The target was a WYL domain-containing protein from Gemmatimonadaceae.

Target sequence: MNIAICDAIRARRLLRFSYGGYERIVEPHYYGVNTAGHEAVSGWLVGGWSASEPEPGWRMFLVDAMSDVAATADSFEGPREGYNANDPHFVRVYCQLET

Starting antibody Fv (heavy chain H: and light chain L:, each numbered sequentially): VH: EVKLEESGGGLVQPGRSMKLSCVASGFTFSKVWMNWVRQSPEKGLEWIAQIFRGSPNDETYYSDSVKGRFTISRDDSKSSVYLQMKNLRSEDMGIYYCTWRNSSRANWGQGTSVTVSS VL: DVVMTQTPLSLPVSLGDQASISCRSSQSLQLSEGITLLHWYLQKPGQSPKLLIHRLSNRASGVPDRFSGSGSGTDFTLKISRVEAEDLGVYFCSQSVQIQVTFGGGTKLELK

Structure prediction before any mutation:
């Protein structure tokens, strides 16, 4: 369990990290173990580097593929549309956005 | 209408203590980061401290210039945030603002002046 | 800490002039082409700072469209297309990439 990810979710902070060779900025909403048994973060991708400009939206990020995880001083107001507090893609919850 | 009102500033001798207060209204106080930022002619705007109401404990961060001397706290029943300043130095002199910001909005109080002089 | 450097320190103008204010950061504030955590504040005489532009180019509510922000990486510009009397004051840039928020030293927009 990565404490920094939980801290960012609980304090509603934007999270930055490297993933797939690109820098990502994400509104983290849900963190735990997915149905495939991998530690994962579900969040709203706000931006990131790619060969094409990434479209904002819901993404699942595998924690094993994240590096240089850090919170920013930017915050977000609340859950994005489509947030499920009982997300069926997860079998274990470490932290989730409280509403 | 969001409103932030600071108080508690004034004249203080070096080495002494002072406590600043900020009363907030017009937003959901318990779901935001509250900050103190100071402004001086020499250093301009400096972020000082921030606090988020957490469970079981509040989450706090401090600038290196005040860490160990200043303590930020909050009382959500009074919609208030505080800055306890100990062992004040001349470089702590300035106008102290209580501030709130998210990704698209920000509010700053009017500021309260702190003068550190013997 | 990320150091924010503004130029010029003072910008004398006539009303109706275009104005351009520079901000440079010691590290990249850009995470992607669409996300740059650089903000601009205006402090009018006798007032506290107010948010003007957030995340590079997004005007805060009530900010007129004569204000625009641009830049990339470490180089940022605030432009005012036609300066009005209400625009006079000190402009600050700020970064929020790190928890340790930092501000530029300010640019005073003033009448010639």
């Amino acid at each position: 369990m990565n404490i920094a990810i939980c801290d960012a979710i609980r304090a509603r902070r934007l999270l930055r990290f490297s993933y797939g060779g690109y820098e990502r900025i994400v509104e983290p909403h849900y963190y735990g173990v997915n149905t495939a048994g991998h530690e994962a973060v579900s969040g709203w991708l706000v931006g990131g580097w790619s060969a094409s400009e990434p479209e904002p939206g819901w993404r699942m990020f595998l924690v094993d593929a994240m590096s240089d995880v850090a919170a920013t001083a930017d915050s977000f107001e609340g859950p994005r549309e489509g947030y499920n507090a009982n997300d069926p893609h997860f079998v274990r919850v470490y932290c989730q956005l409280e509403t | 209408e969001v409103k932030l009102e600071e108080s508690g500033g004034g004249l203080v001798q070096p080495g002494r203590s002072m406590k600043l207060s900020c009363v907030a209204s017009g937003f959901t106080f318990s779901k935001v980061w509250m900050n103190w930022v100071r402004q001086s002619p020499e250093k301009g705007l400096e972020w000082i401290a921030q606090i988020f109401r957490g469970s079981p404990n509040d989450e706090t961060y401090y600038s290196d210039s005040v860490k160990g001397r200043f303590t930020i706290s909050r009382d959500d029943s009074k919609s208030s945030v505080y800055l306890q300043m100990k062992n004040l130095r001349s470089e702590d002199m300035g106008i102290y603002y209580c501030t709130w910001r998210n990704s698209s909005r920000a509010n700053w109080g009017q500021g309260t002046s702190v003068t550190v002089s013997s | 800490d990320v150091v924010m450097t503004q130029t010029p320190l003072s910008l004398p103008v006539s009303l109706g002039d275009q104005a351009s204010i520079s901000c440079r950061s010691s590290q990249s504030l850009q995470l992607s082409e669409g996300i740059t955590l650089l903000h601009w504040y205006l402090q009018k005489p006798g007032q506290s700072p107010k948010l003007l532009i957030h995340r590079l180019s997004n005007r805060a509510s009530g900010v007129p469209d004569r204000f625009s922000g641009s830049g990339s990486g470490t180089d940022f510009t605030l432009k005012i297309s036609r300066v009005e009397a209400e625009d006079l004051g000190v402009y600050f840039c700020s970064q929020s990439v790190q928890i340790q928020v930092t501000f530029g030293g300010g640019t005073k927009l003033e009448l010639k």

All structures and binding effects were computed rather than measured, and may be mistaken.

## Mutant 1

H:phenylalanine 52 to methionine — predicted call: far worse than the starting design. In CDR-H2, H:Phe52 had packed against target Ala11. The mutant could not be placed reliably on the target, so its contacts were unknown. A flexible side chain may have been a poor substitute for a flat ring.

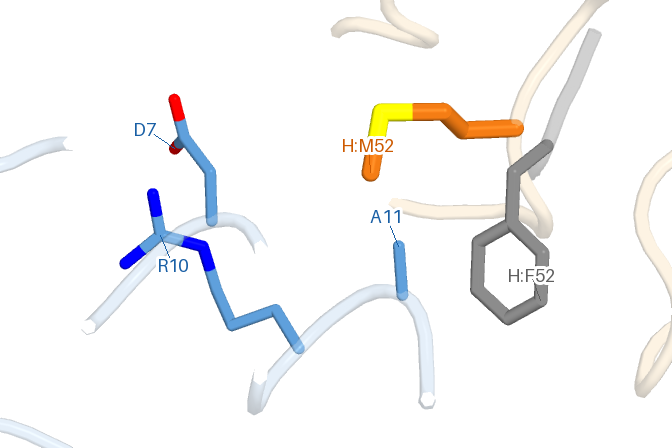
H:phenylalanine 52 to methionine, overlaid on the earlier pose, with the old side chain gray, the new one orange and target Asp7, Arg10 and Ala11 blue. Each close-up shows one of several predicted models, with close polar atoms joined by dashes; a bond that most other predictions lack is treated as absent in the text.

## Mutant 2

L:leucine 37 to tyrosine: a far worse predicted binder. L:Leu37, in CDR-L1, had rested against target Thr72 and Asp74. No dependable complex emerged with tyrosine, whose larger ring possibly did not fit there. Leucine was retained.

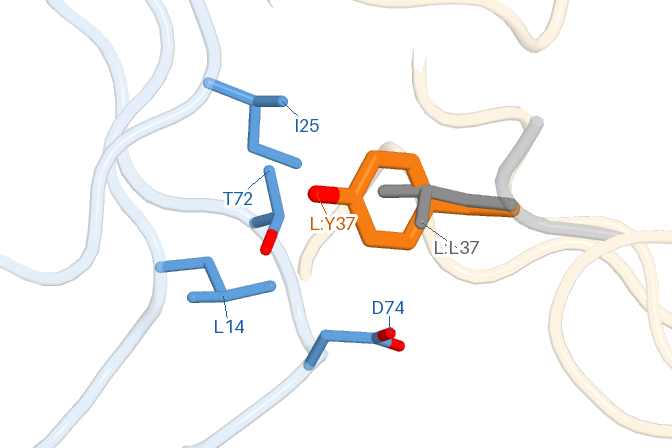
L:leucine 37 to tyrosine, overlaid on the earlier pose, with target Leu14, Ile25, Thr72 and Asp74.

## Mutant 3

With L:isoleucine 99 to tyrosine in place, the binder was predicted to fall far short of the running best. This CDR-L3 isoleucine had packed against target Arg13. The mutant's binding mode was uncertain, leaving crowding by the ring as only a possible cause.

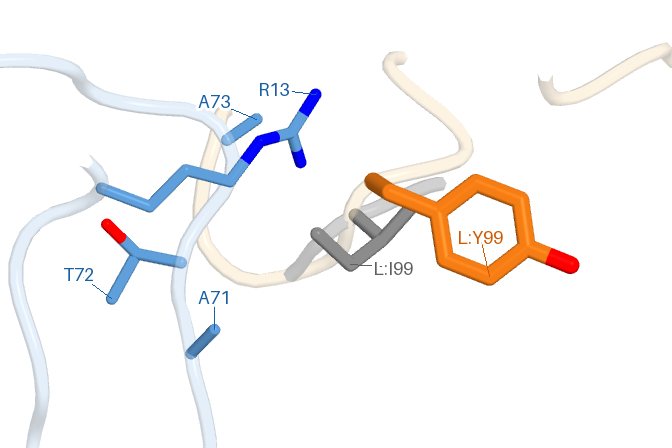
L:isoleucine 99 to tyrosine, with target Arg13, Ala71, Thr72 and Ala73.

## Mutant 4

The H:asparagine 102 to serine mutant versus the running best: the mutant bound far more weakly in the prediction. H:Asn102, in CDR-H3, had both hydrogen-bonded to and packed against target Glu77. The shorter serine may have been unable to reach that carboxylate, although there was no trustworthy structure to confirm it.

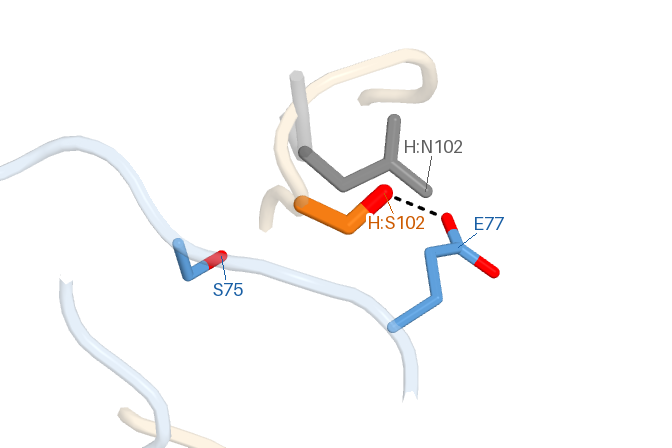
H:asparagine 102 to serine, with target Ser75 and Glu77.

## Mutant 5

L:isoleucine 99 to glycine — predicted call: far worse. The replacement removed the side chain that had lain against target Arg13, and the mutant found no convincing position. Together with the tyrosine result, this suggested a need for a medium-sized aliphatic group. The starting design remained the running best.

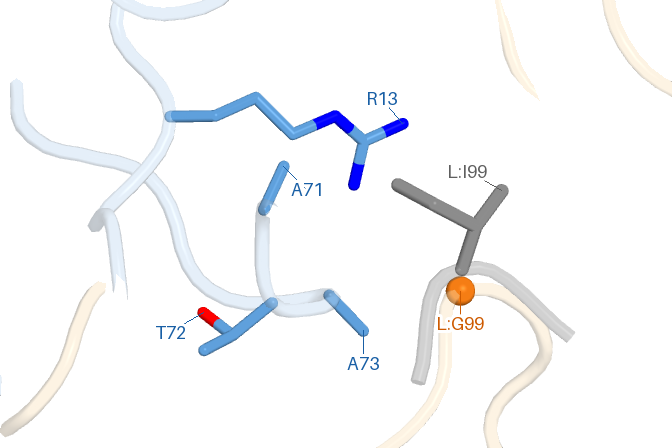
L:isoleucine 99 to glycine, with target Arg13, Ala71, Thr72 and Ala73.

## Mutant 6

L:serine 32 to leucine: a better predicted binder, and the new running best. In CDR-L1, serine had touched target Gly47 and Gly48, whereas leucine packed against target Ile25, Val46, Trp49 and Glu53. Covering this largely hydrophobic patch probably explained the gain.

Elsewhere, H:Ser103 gained hydrogen bonds to target Ser75 and Glu77, H:Glu59 packed against target Asp7, and H:Lys31 no longer lay near the like-charged target Arg12. Hydrogen bonds were lost between H:Trp33 and the backbone of target Ala11, and between the L:Leu31 backbone and target Trp49.

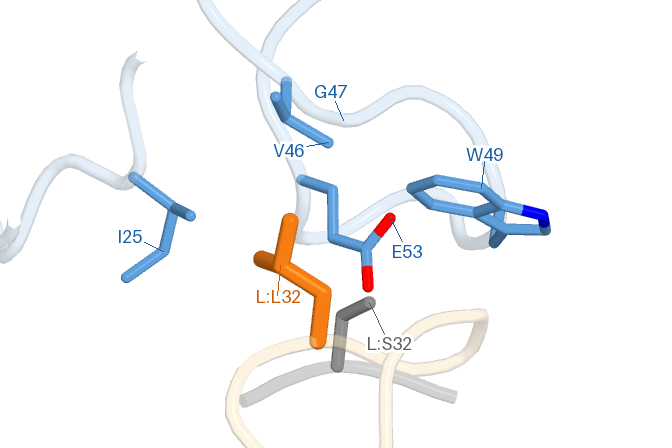
L:serine 32 to leucine, with the old binder overlaid on the new pose beside target Ile25, Val46, Gly47, Trp49 and Glu53.

## Mutant 7

With H:tryptophan 33 to asparagine in place, the binder was predicted to underperform the running best by a wide margin. The CDR-H1 tryptophan had covered target Ala11 and Arg13, and the mutant yielded no reliable complex. Losing that broad packing surface may have been too costly in this particular sequence, and tryptophan stayed.

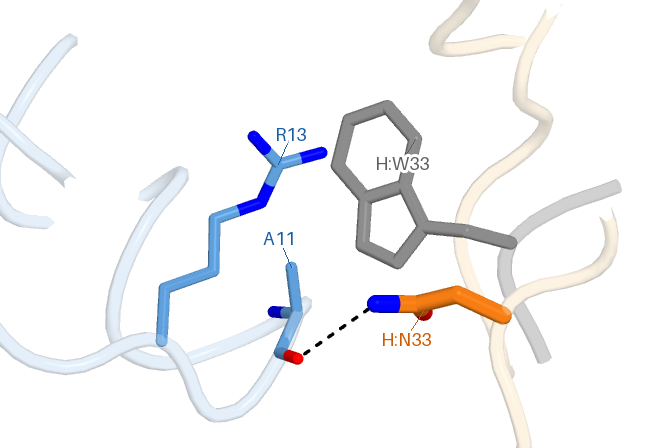
H:tryptophan 33 to asparagine, with target Ala11 and Arg13.

## Mutant 8

The H:phenylalanine 52 to methionine mutant versus the running best, now carrying L:Leu32: modelled binding was again far weaker. The ring had contacted target Arg10 as well as Ala11, and with methionine the binder's placement was once more unresolved. The light-chain improvement had apparently not made the ring dispensable.

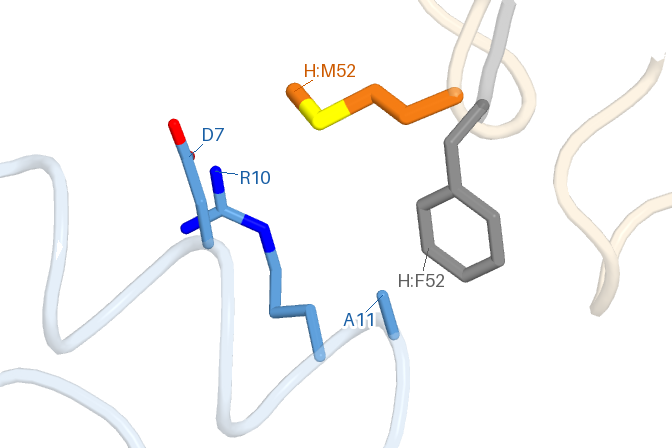
H:phenylalanine 52 to methionine, overlaid on the earlier pose, with target Asp7, Arg10 and Ala11.

## Mutant 9

L:isoleucine 35 to leucine — predicted call: better. The CDR-L1 isoleucine had packed against target Val46 and Trp49, while leucine only grazed target Leu14, Ile25 and Val46. The replacement kept the hydrophobic character and moved the branch point of the side chain. The lighter contacts did not explain the gain, but the mutant became the running best.

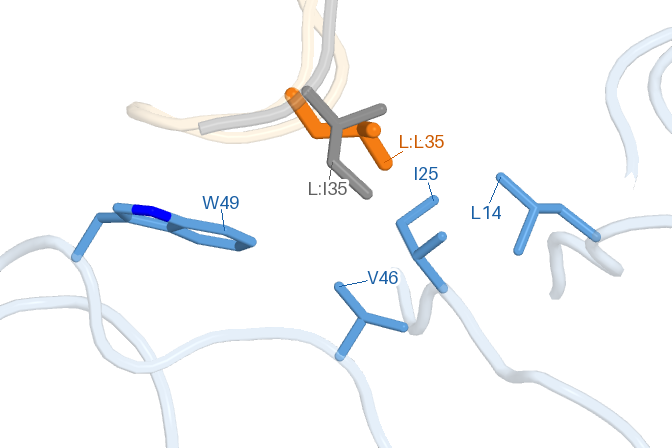
L:isoleucine 35 to leucine, with target Leu14, Ile25, Val46 and Trp49.

## Mutant 10

H:tryptophan 33 to asparagine: this time a better predicted binder, which was carried forward. Tryptophan had by now been packing against target Ala11 alone. Asparagine kept that contact and added a hydrogen bond to the same residue's backbone. H:Phe52 gained packing against target Arg13, and H:Arg53 against target Arg10, although H:Arg53 also approached the like-charged target Arg12.

Only L:Leu35 distinguished this sequence from mutant 7, so a light-chain replacement had reversed the effect of a heavy-chain one. Possibly tryptophan was easier to give up once it no longer covered target Arg13.

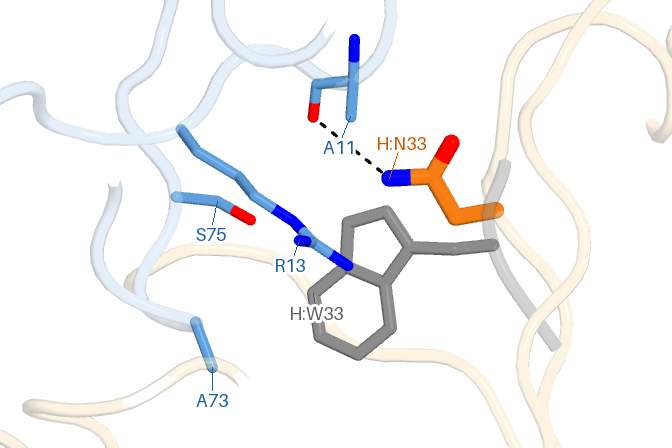
H:tryptophan 33 to asparagine, with target Ala11, Arg13, Ala73 and Ser75.

## Mutant 11

With L:leucine 32 to aspartate in place, the binder was predicted to trail the running best badly. Leucine had lain against target Ile25, Val46, Trp49 and Glu53, and no credible arrangement was found for the mutant. A carboxylate would probably be costly to bury on this patch and repelled by target Glu53.

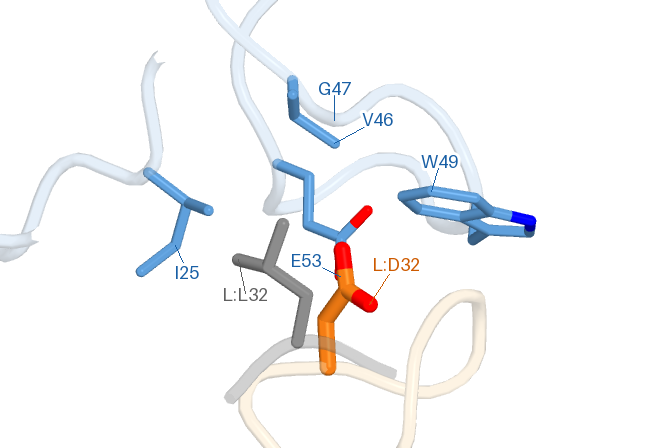
L:leucine 32 to aspartate, overlaid on the earlier pose, with target Ile25, Val46, Gly47, Trp49 and Glu53.

## Mutant 12

The H:asparagine 33 to phenylalanine mutant versus the running best: predicted binding was weaker. Phenylalanine packed against target Ala11 and Arg13 but lacked the backbone hydrogen bond. Among other shifts, H:Phe52 exchanged target Asp7 and Arg13 for Arg10, which H:Arg53 released. In this background, a small hydrogen-bonding amide seemed more useful than either aromatic side chain, and asparagine was kept.

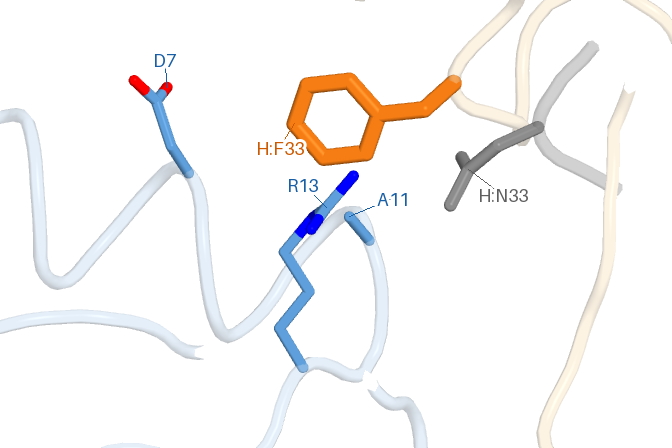
H:asparagine 33 to phenylalanine, with target Asp7, Ala11 and Arg13.

## Mutant 13

H:phenylalanine 52 to histidine — predicted call: no clear difference. Histidine preserved the packing against target Asp7 and Ala11 but not Arg13, while H:Glu59 shifted its packing from target Arg10 to Asp7. Set beside the methionine results, this suggested that a flat ring mattered more than hydrophobicity. The running best kept phenylalanine.

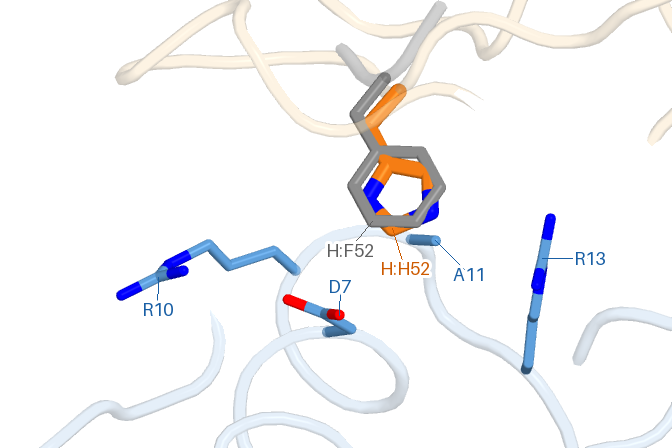
H:phenylalanine 52 to histidine, with target Asp7, Arg10, Ala11 and Arg13.

## Mutant 14

L:leucine 37 to alanine: a far worse predicted binder. Leucine had packed against target Thr72 and Asp74, whereas alanine merely brushed the latter. L:Leu31 picked up target Thr72, and L:Leu32 lost target Glu53. With both alanine and tyrosine rejected, the site appeared to need a side chain of about leucine's size.

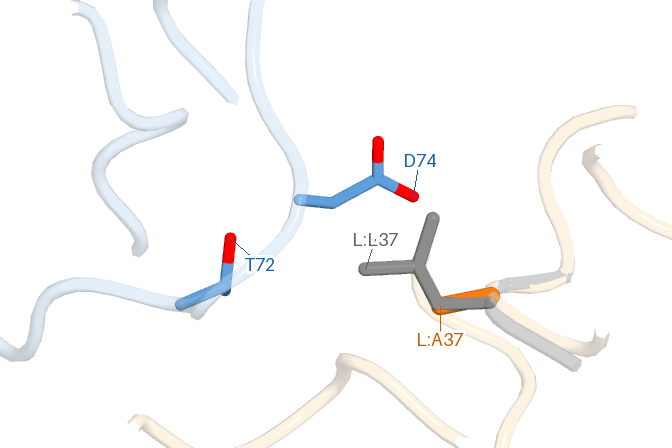
L:leucine 37 to alanine, with target Thr72 and Asp74.

## Mutant 15

With L:leucine 32 to glutamate in place, the binder was expected to perform far below the running best. Leucine's packing against target Ile25, Val46, Trp49 and Glu53 gave way to an ill-defined complex. Glutamate's extra length did not rescue the loss seen with aspartate, pointing to charge rather than reach as the likely problem.

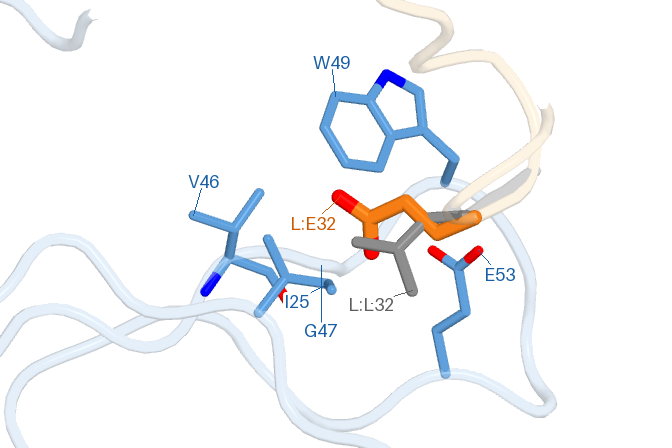
L:leucine 32 to glutamate, overlaid on the earlier pose, with target Ile25, Val46, Gly47, Trp49 and Glu53.

## Mutant 16

The H:glutamate 59 to glycine mutant versus the running best: the mutant was predicted to bind more tightly and took its place. In CDR-H2, glutamate had packed against target Arg10 but sat near the negatively charged target Asp7. Glycine made only slight contact with target Arg10, which formed a salt bridge with H:Asp58 and lost its contact with H:Arg53. Relief of repulsion and the new charge pairing may both have contributed.

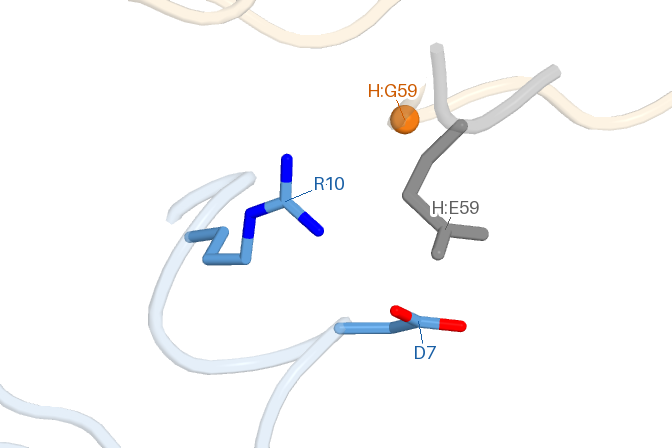
H:glutamate 59 to glycine, with target Asp7 and Arg10.

## Mutant 17

L:glutamate 33 to leucine — predicted call: far worse. The CDR-L1 glutamate had packed against target Trp49 and Ser50, with a backbone hydrogen bond to target Glu53. Leucine instead contacted target Gly47 and Trp49. Its neighbor L:Leu32 lost target Ile25, Val46 and Trp49 and met target Glu23, so the replacement probably pulled the loop off the hydrophobic patch. Glutamate was retained.

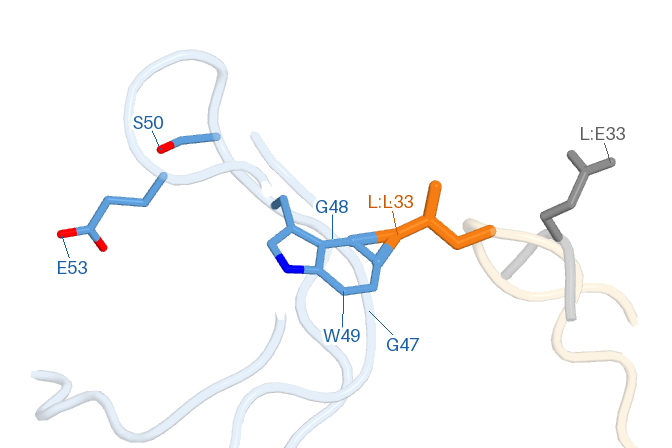
L:glutamate 33 to leucine, with target Gly47, Gly48, Trp49, Ser50 and Glu53.

## Mutant 18

L:valine 97 to threonine: essentially no change in predicted binding. At this CDR-L3 position, both residues only skimmed target Arg16, Ala71, Thr72 and Ala73, although L:Leu35 lost a contact it had by then made with target Trp49. A similarly shaped side chain at a lightly engaged site plausibly mattered little, and valine stayed.

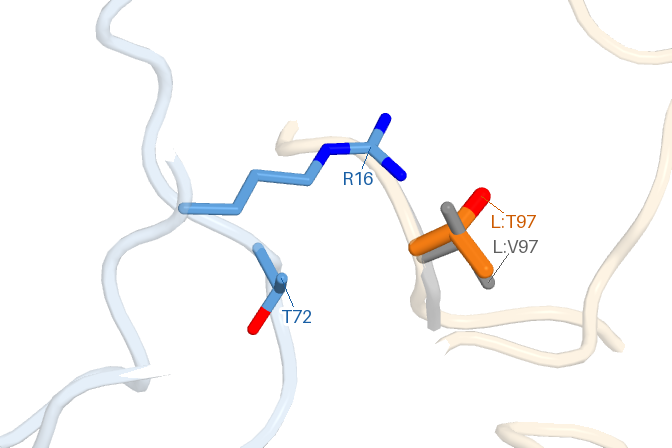
L:valine 97 to threonine, with target Arg16 and Thr72.

## The final design and the target's preferences

Mutant 16 was the best design overall and was predicted to bind far better than the start. It carried L:serine 32 to leucine, L:isoleucine 35 to leucine, H:tryptophan 33 to asparagine and H:glutamate 59 to glycine.

Final sequence: VH: EVKLEESGGGLVQPGRSMKLSCVASGFTFSKVNMNWVRQSPEKGLEWIAQIFRGSPNDGTYYSDSVKGRFTISRDDSKSSVYLQMKNLRSEDMGIYYCTWRNSSRANWGQGTSVTVSS VL: DVVMTQTPLSLPVSLGDQASISCRSSQSLQLLEGLTLLHWYLQKPGQSPKLLIHRLSNRASGVPDRFSGSGSGTDFTLKISRVEAEDLGVYFCSQSVQIQVTFGGGTKLELK

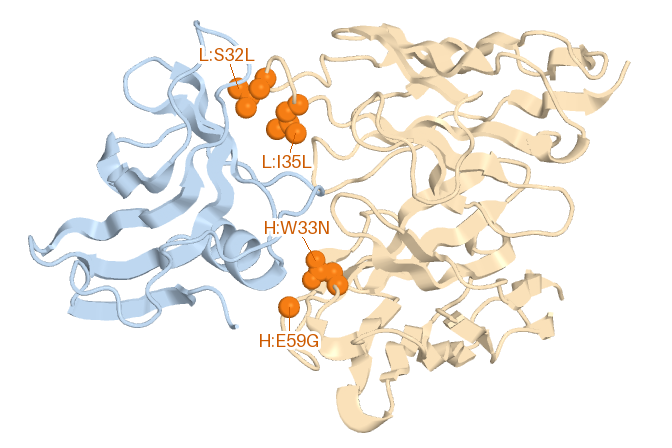
The whole final complex, with the target pale blue, the binder pale orange and the side chains that differ from the start as orange spheres.

At the hydrophobic patch of target Ile25, Val46 and Trp49, the predictions favored leucine at L:32, supported by L:Leu31, L:Glu33 and L:Leu35.

Along the target loop from Thr72 to Glu77, they favored polar partners and closely fitted packing. Target Asp74 formed salt bridges with H:Arg101 and L:Arg55 and hydrogen bonds with L:His39 and L:Ser96, although these binder positions were never varied. Alongside them, the preferred residues were a medium-sized hydrophobic one at L:37 and asparagine at H:102, whose amide reached target Glu77.

Around target Asp7 to Arg13, the predictions favored a flat ring at H:52, isoleucine at L:99, and glycine over glutamate at H:59, with H:Asp58 pairing with target Arg10. A small amide at H:33, bonded to the backbone of target Ala11, was preferred only once L:Leu35 was present.

The predictions argued against acidic side chains at L:32, leucine at L:33, methionine at H:52, serine at H:102, and much larger or smaller residues at L:37 and L:99.